# Side-chain swaps in a minibinder for a Chloroflexota protein

The target is a virulence factor domain-containing protein from Chloroflexota, possibly just one domain of it.

Target sequence: MKVRLMYWKEIPVQVQATKDSETQSLPLDSRFQEAVDAISMMEGSYGSDEYLDAWEWGEYFEMPGELDDVLNSVVDRYNKGMPQNFVAKLRDLHTNGSRTPSAGSIDGWIKSN

Its site combines strand residues (including M6, Q14, T23, S25 to P27 and W55 to W57), helix residues (including Q33, D37, Y51 and D53) and a loop bearing Y46 and G47. The binder, a 73-residue helical protein, faces it with helices 2 and 3.

Starting binder: MFTREKRQDIYRILKAAGVKELDILRMLGELKAYAKEQGGYDDTPPFKRQKRFLLEVLVKKYPHIAELAKRLQ

Predicted starting complex, target first:
């Protein structure tokens, strides 16, 4: 089945999976939505066209198994694996000009892979 | 078409119902990204599915808008 995440810039917020013709979504933990709020305020884009236009889908990847199991597995990997201080890391990267504000750019921070 | 006018209408309705601005803007941004995939159309099955999902997420945080959310779909 194919899987992808919704991002705001580099911050993931939702997992979507499609098996055959069935599509289901789950949100990530609230700390991810709160991260979008914090970073958009820090960078000064919240409430602007830049903020609204920065929501994008990541690329599809393939996973075997059942739809509910795959959704829960990917959600769990992001919820548990993204460093608890990832917002602070993004603030530091922004301040030093090293931030890459695009879908998937911080997925390598996920601990279990 | 998922126009700015339609997004502004959804914003006003949800704001008046007590939904916080940040929660409204996140939902509208996600829907705008989905509409872009649908050629800008908001009457496709994929767009309607995503809209229903995002409104259901919002209702979990704001249970009092459950009937309003049905009307917005």
């Amino acid at each position: 089945m194919k899987v992808r995440l919704m991002y705001w810039k580099e911050i993931p917020v939702q997992v979507q999976a499609t098996k055959d013709s069935e599509t289901q979504s789950l949100p990530l933990d609230s700390r991810f939505q709160e991260a979008v709020d914090a970073i958009s305020m820090m960078e000064g884009s919240y409430g602007s066209d830049e903020y609204l236009d920065a929501w994008e889908w990541g690329e599809y990847f393939e996973m075997p198994g059942e739809l509910d199991d795959v959704l829960n597995s990917v959600v769990d990997r992001y919820n548990k694996g993204m460093p608890q201080n990832f917002v602070a890391k993004l603030r530091d990267l922004h301040t030093n000009g090293s931030r890459t504000p695009s879908a998937g750019s911080i997925d390598g921070w996920i601990k279990s892979n | 078409m998922f126009t700015r006018e339609k997004r502004q209408d959804i914003y006003r309705i949800l704001k008046a119902a007590g939904v916080k601005e940040l929660d409204i803007l996140r939902m509208l941004g996600e829907l705008k990204a989905y509409a872009k995939e649908q050629g800008g159309y908001d009457d496709t099955p994929p767009f309607k599915r995503q809209k229903r999902f995002l409104l259901e997420v919002l209702v979990k945080k704001y249970p009092h808008i459950a009937e309003l959310a049905k009307r917005l779909q």

Every structure, and every gain, loss or tie, is computed rather than measured. Each variant is built from and compared with the working design, which is initially the starting binder and changes only with a predicted improvement.

## E30S+F53L

Binder E30, in helix 2, touches target M6 and W55 and hydrogen-bonds to Q14. Binder F53, in helix 3, lies across target Q14 and S25 to P27. Is E30S+F53L at least as good as the working design?

Prediction: No, it falls far short. No reliable binding arrangement emerges. Shrinking both side chains may remove too much contact, but neither swap can be blamed alone.

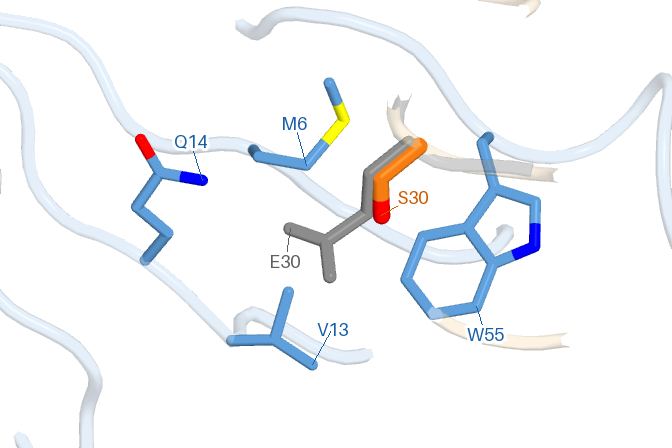
E30S overlaid on the earlier design's pose, with the old side chain gray, the new one orange and target M6, V13, Q14 and W55 blue. Here and below, any dashes link polar atoms that lie close in one sampled model; the text counts only contacts that most of the models share.

## L22I+K32R

In binder helix 2, L22 rests against target D37 and M41, while K32 forms a salt bridge with target D53. Is L22I+K32R worth making?

Prediction: Probably not; binding is expected to fall sharply. R32 keeps the bridge, and I22 meets target D37 and Y46. Isoleucine's branching near the backbone may fit poorly, though its effect is not isolated.

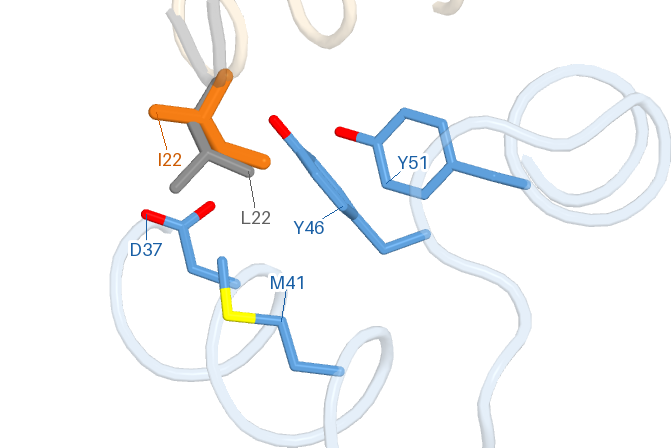
L22I beside target D37, M41, Y46 and Y51.

## R26K

Binder R26, in helix 2, forms a salt bridge with target D37 and leans on Q33 and W55. Does R26K send binding up, down or leave it flat?

Prediction: Down. Lysine retains target D37 and W55 but loses Q33. Charge alone seems insufficient, and arginine's broad, flat tip probably fills this spot better.

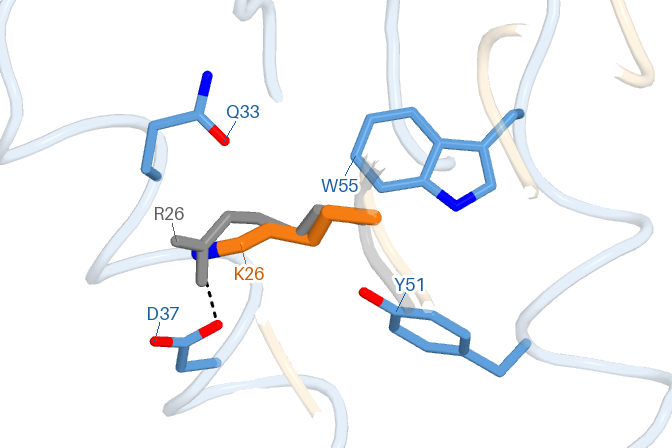
R26K among target Q33, D37, Y51 and W55.

## R26L

R26L replaces the same arginine, the partner of target Q33, D37 and W55, with a hydrophobic residue. Does it leave binding intact?

Prediction: No, it greatly impairs modelled binding. The binder cannot be placed with confidence. Leucine has neither charge nor reach, which plausibly explains a larger cost than lysine's.

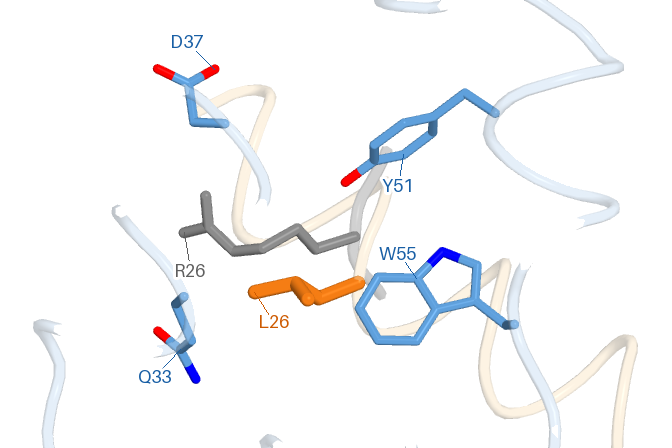
R26L with target Q33, D37, Y51 and W55.

## K32G

Binder K32 pairs its positive charge with target D53. Does K32G at least equal the working design?

Prediction: Yes, it roughly matches it. Glycine makes no lasting target contact, and binder E37 also slips off target W57. The salt bridge apparently adds little, perhaps because water competes for both charges.

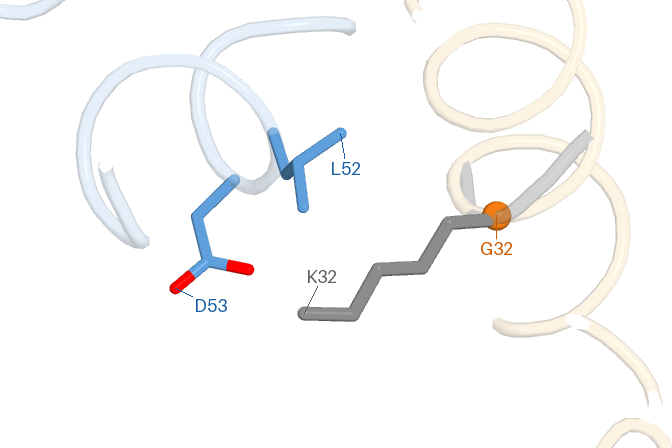
K32G near target L52 and D53.

## R26Y+F53Y

Binder R26 engages target Q33, D37 and W55, and binder F53 covers target Q14 and S25 to P27. Would R26Y+F53Y pay off?

Prediction: Probably not; a large drop is computed. No dependable complex results. Losing the charge at position 26 is a likely cause, given R26L, although F53Y may contribute.

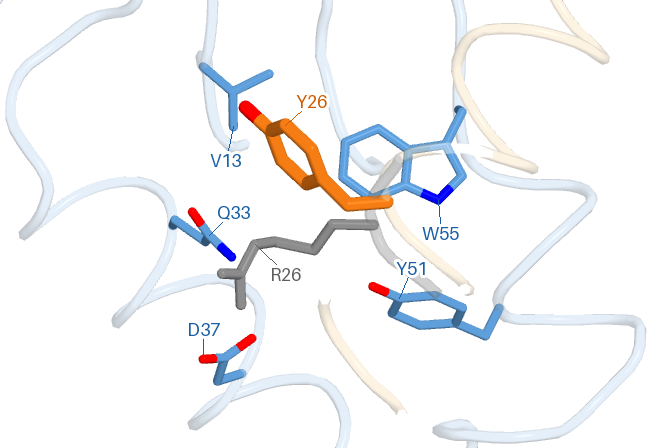
R26Y with target V13, Q33, D37, Y51 and W55.

## L22N

Binder L22 sets a hydrophobic side chain against target D37 and M41. Up, down or flat: how does L22N affect binding?

Prediction: Up, by a wide margin, and this becomes the working design. N22 touches target D37 and Y46, with a hydrogen bond to the first and a backbone hydrogen bond with the second. The gain could reflect those bonds or the removal of leucine's bulk beside a charged group.

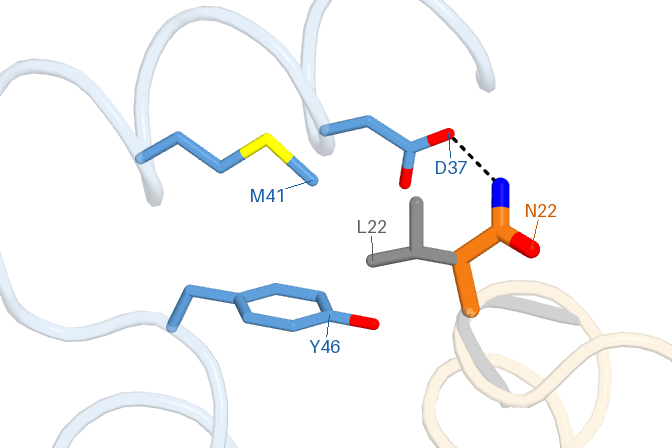
L22N beside target D37, M41 and Y46.

## N22A

Binder N22 now hydrogen-bonds with target D37 and Y46. Does binding survive N22A, which leaves only a methyl group?

Prediction: Yes, and it is expected to improve, so A22 is carried forward. Alanine only grazes those two residues. This suggests that small size matters more here than asparagine's hydrogen bonds.

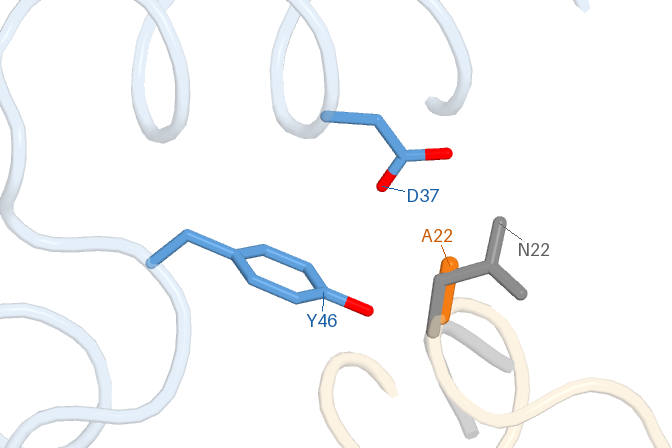
N22A next to target D37 and Y46.

## E21V+L25Y

In binder helix 2, E21 hydrogen-bonds to target Y46, and L25 nestles against target Y46 and Y51. Does E21V+L25Y clear the bar set by the working design?

Prediction: No, it misses by a long way. V21 hardly reaches target Y46, while Y25 contacts target Y46, G47 and Y51. The lost hydrogen bond or an awkwardly placed tyrosine hydroxyl could be responsible, but this variant cannot separate them.

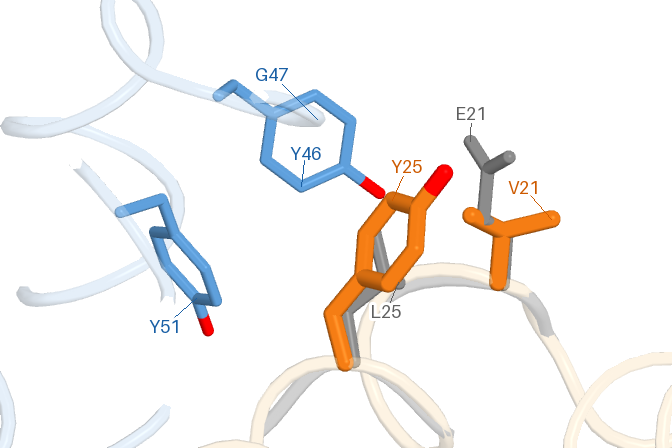
E21V+L25Y with target Y46, G47 and Y51.

## E30M+Y34T

Binder E30 touches target M6 and W55, and Y34, a helical turn away, touches target M6 and W57. Both hydrogen-bond to target Q14. Is E30M+Y34T worthwhile?

Prediction: Probably, yes. A gain is computed, and both swaps join the working design. M30 keeps target M6 and W55, and T34 hydrogen-bonds to target W57. Binder Q50 trades hydrogen bonds with target Q16 and S25 for contact with W57, and binder R26 loses a backbone hydrogen bond with target Y51. Methionine may suit this nonpolar patch better than glutamate, but the credit belongs to the pair.

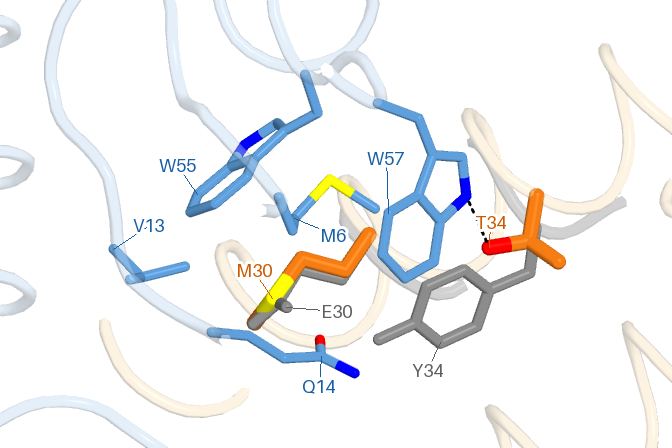
E30M+Y34T facing target M6, V13, Q14, W55 and W57.

## L25F+K70L

Binder L25 sits against target Y46 and Y51, whereas K70, in binder helix 4, has no regular target partner. Is binding up, down or flat with L25F+K70L?

Prediction: Flat. F25 adds target G47, binder E21 stops resting against target Y46, and L70 stays out of contact. The changes may offset each other. A ring seems acceptable at position 25, so bulk alone is unlikely to explain E21V+L25Y.

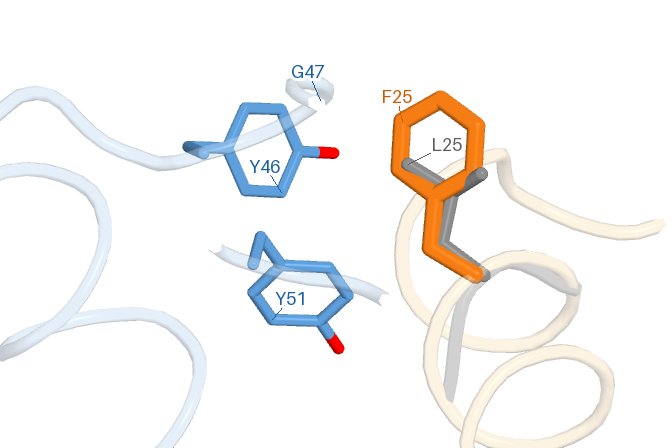
L25F beside target Y46, G47 and Y51.

## E21K+M30V

Binder E21 touches and hydrogen-bonds to target Y46, and binder M30 lies on target M6 and W55. Does E21K+M30V preserve binding?

Prediction: Yes, modelled binding is essentially untouched. K21 keeps the contact without the hydrogen bond, and V30 keeps both partners. Binder A33 loses target M6, but new hydrogen bonds may compensate: a backbone one between binder A22 and target Y46, and another between binder Q50 and target S25.

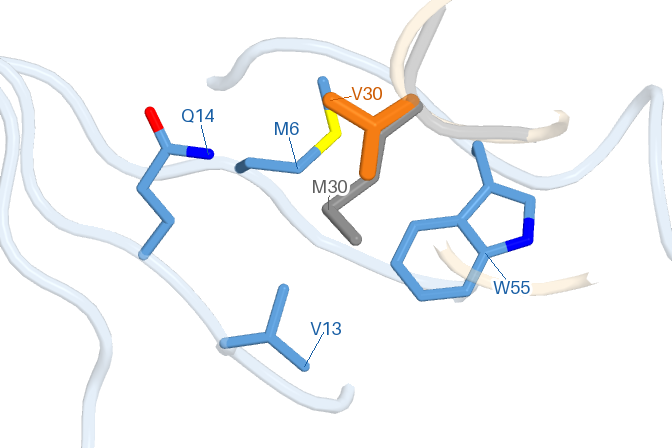
M30V with target M6, V13, Q14 and W55.

## T34E

Binder T34 hydrogen-bonds to target W57. Does T34E measure up to the working design?

Prediction: Yes, it comes out about level. Glutamate also bonds to target W57, while binder M30 and V57 pick up target V13 and P27, respectively. The position appears to tolerate extra length and charge.

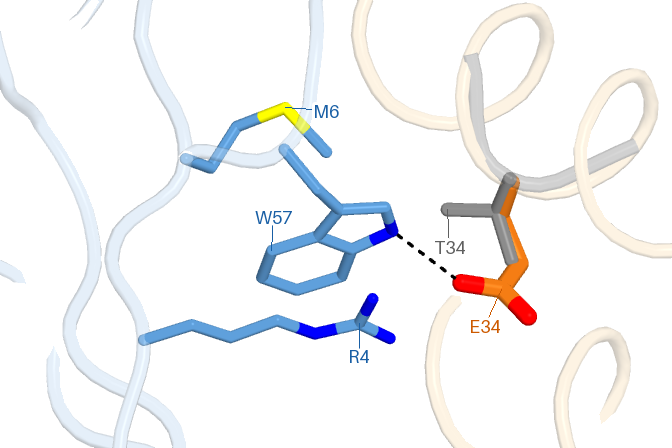
T34E near target R4, M6 and W57.

## A33R

Binder A33, in helix 2, tucks against target M6 and W55. Is A33R worth adopting?

Prediction: Not for binding; no change is expected. Arginine keeps both contacts, reaches target E56 and hydrogen-bonds to the backbone of W55. Binder T34 loses its bond to target W57, which may cancel any benefit.

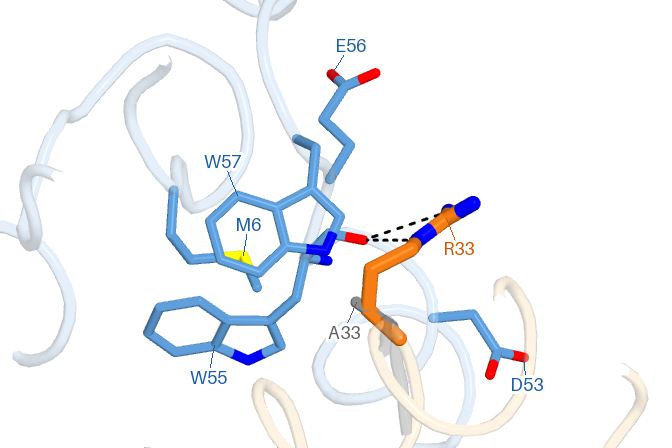
A33R among target M6, D53, W55, E56 and W57.

## R49H

Binder R49, in helix 3, rests on target T23. Which way does R49H move binding: up, down or neither?

Prediction: Neither. Histidine keeps target T23, adds Q24 and hydrogen-bonds to S25. The contacts do not explain why no gain follows.

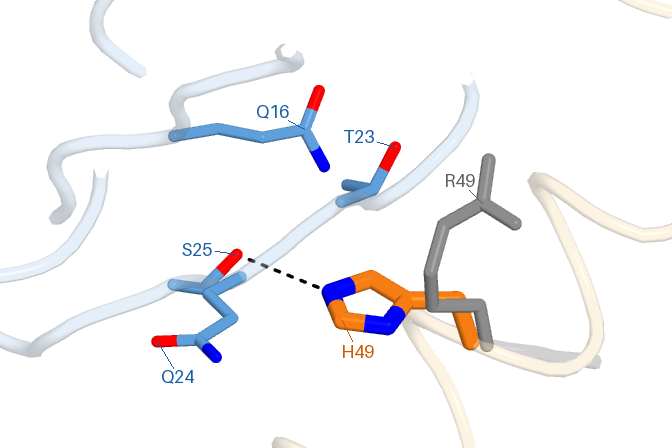
R49H beside target Q16, T23, Q24 and S25.

## T34V

Binder T34 shares a hydrogen bond with target W57, and valine has a similar shape without the hydroxyl. Does T34V leave binding intact?

Prediction: Yes, with almost no computed change. V34 makes nonpolar contact with target W57, while binder Q50 loses its own contact there. The hydrogen bond seems replaceable.

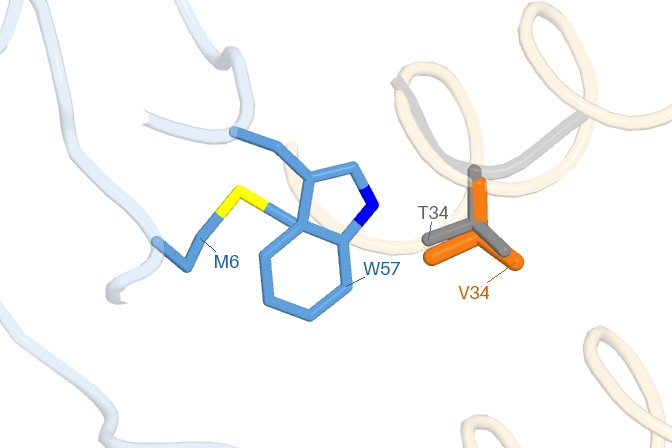
T34V with target M6 and W57.

## F53T

The ring of binder F53 spans target Q14, S25, L26 and P27. Can F53T hold its own against the working design?

Prediction: Yes, it about matches it, although threonine merely brushes target Q14 and S25. The ring apparently contributes less than its footprint suggests, at least in this working design.

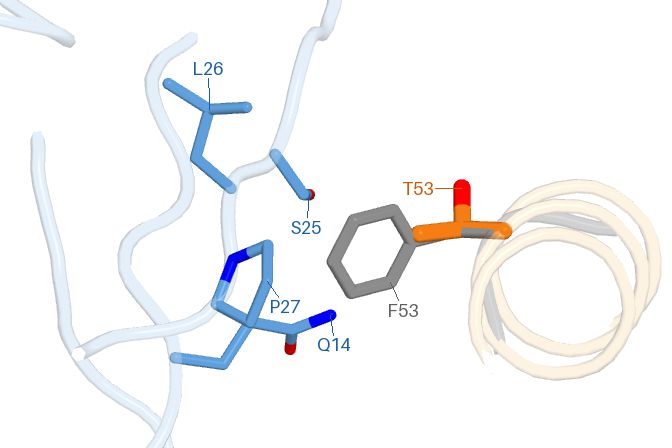
F53T facing target Q14, S25, L26 and P27.

## What this target wants from a binder

The best design of the series differs from the start by L22A+E30M+Y34T and is predicted to bind far better.

Final binder: MFTREKRQDIYRILKAAGVKEADILRMLGMLKATAKEQGGYDDTPPFKRQKRFLLEVLVKKYPHIAELAKRLQ

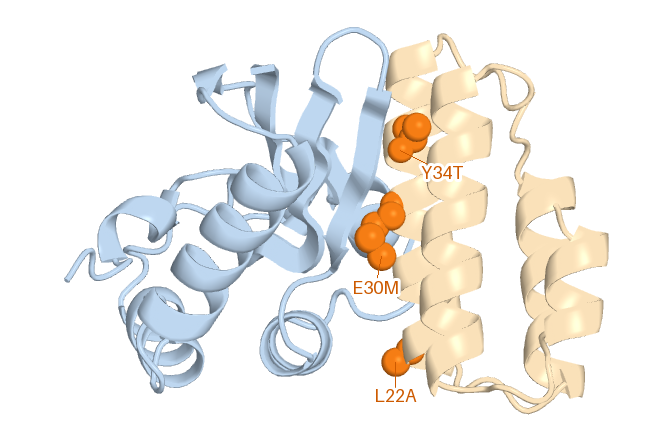
The whole final complex, with the target pale blue, the binder pale orange and side chains that differ from the start as orange spheres.

The predictions favor an interface carried by binder helix 2. They call for arginine at position 26, against target Q33, D37 and W55, and a small residue at 22, beside target D37 and Y46, where alanine does best of those tried. They also favor a nonpolar residue at 30, over target M6 and W55, together with something smaller than tyrosine at 34, next to target W57. Leucine or phenylalanine appears to suit position 25, against target Y46 and Y51.

Binder positions 32, 33, 49 and 53 each accept a very different side chain without a predicted change, so an added or lost contact need not matter. The predictions argue against replacing R26, placing leucine or isoleucine at 22, and using the pairs E21V+L25Y or E30S+F53L.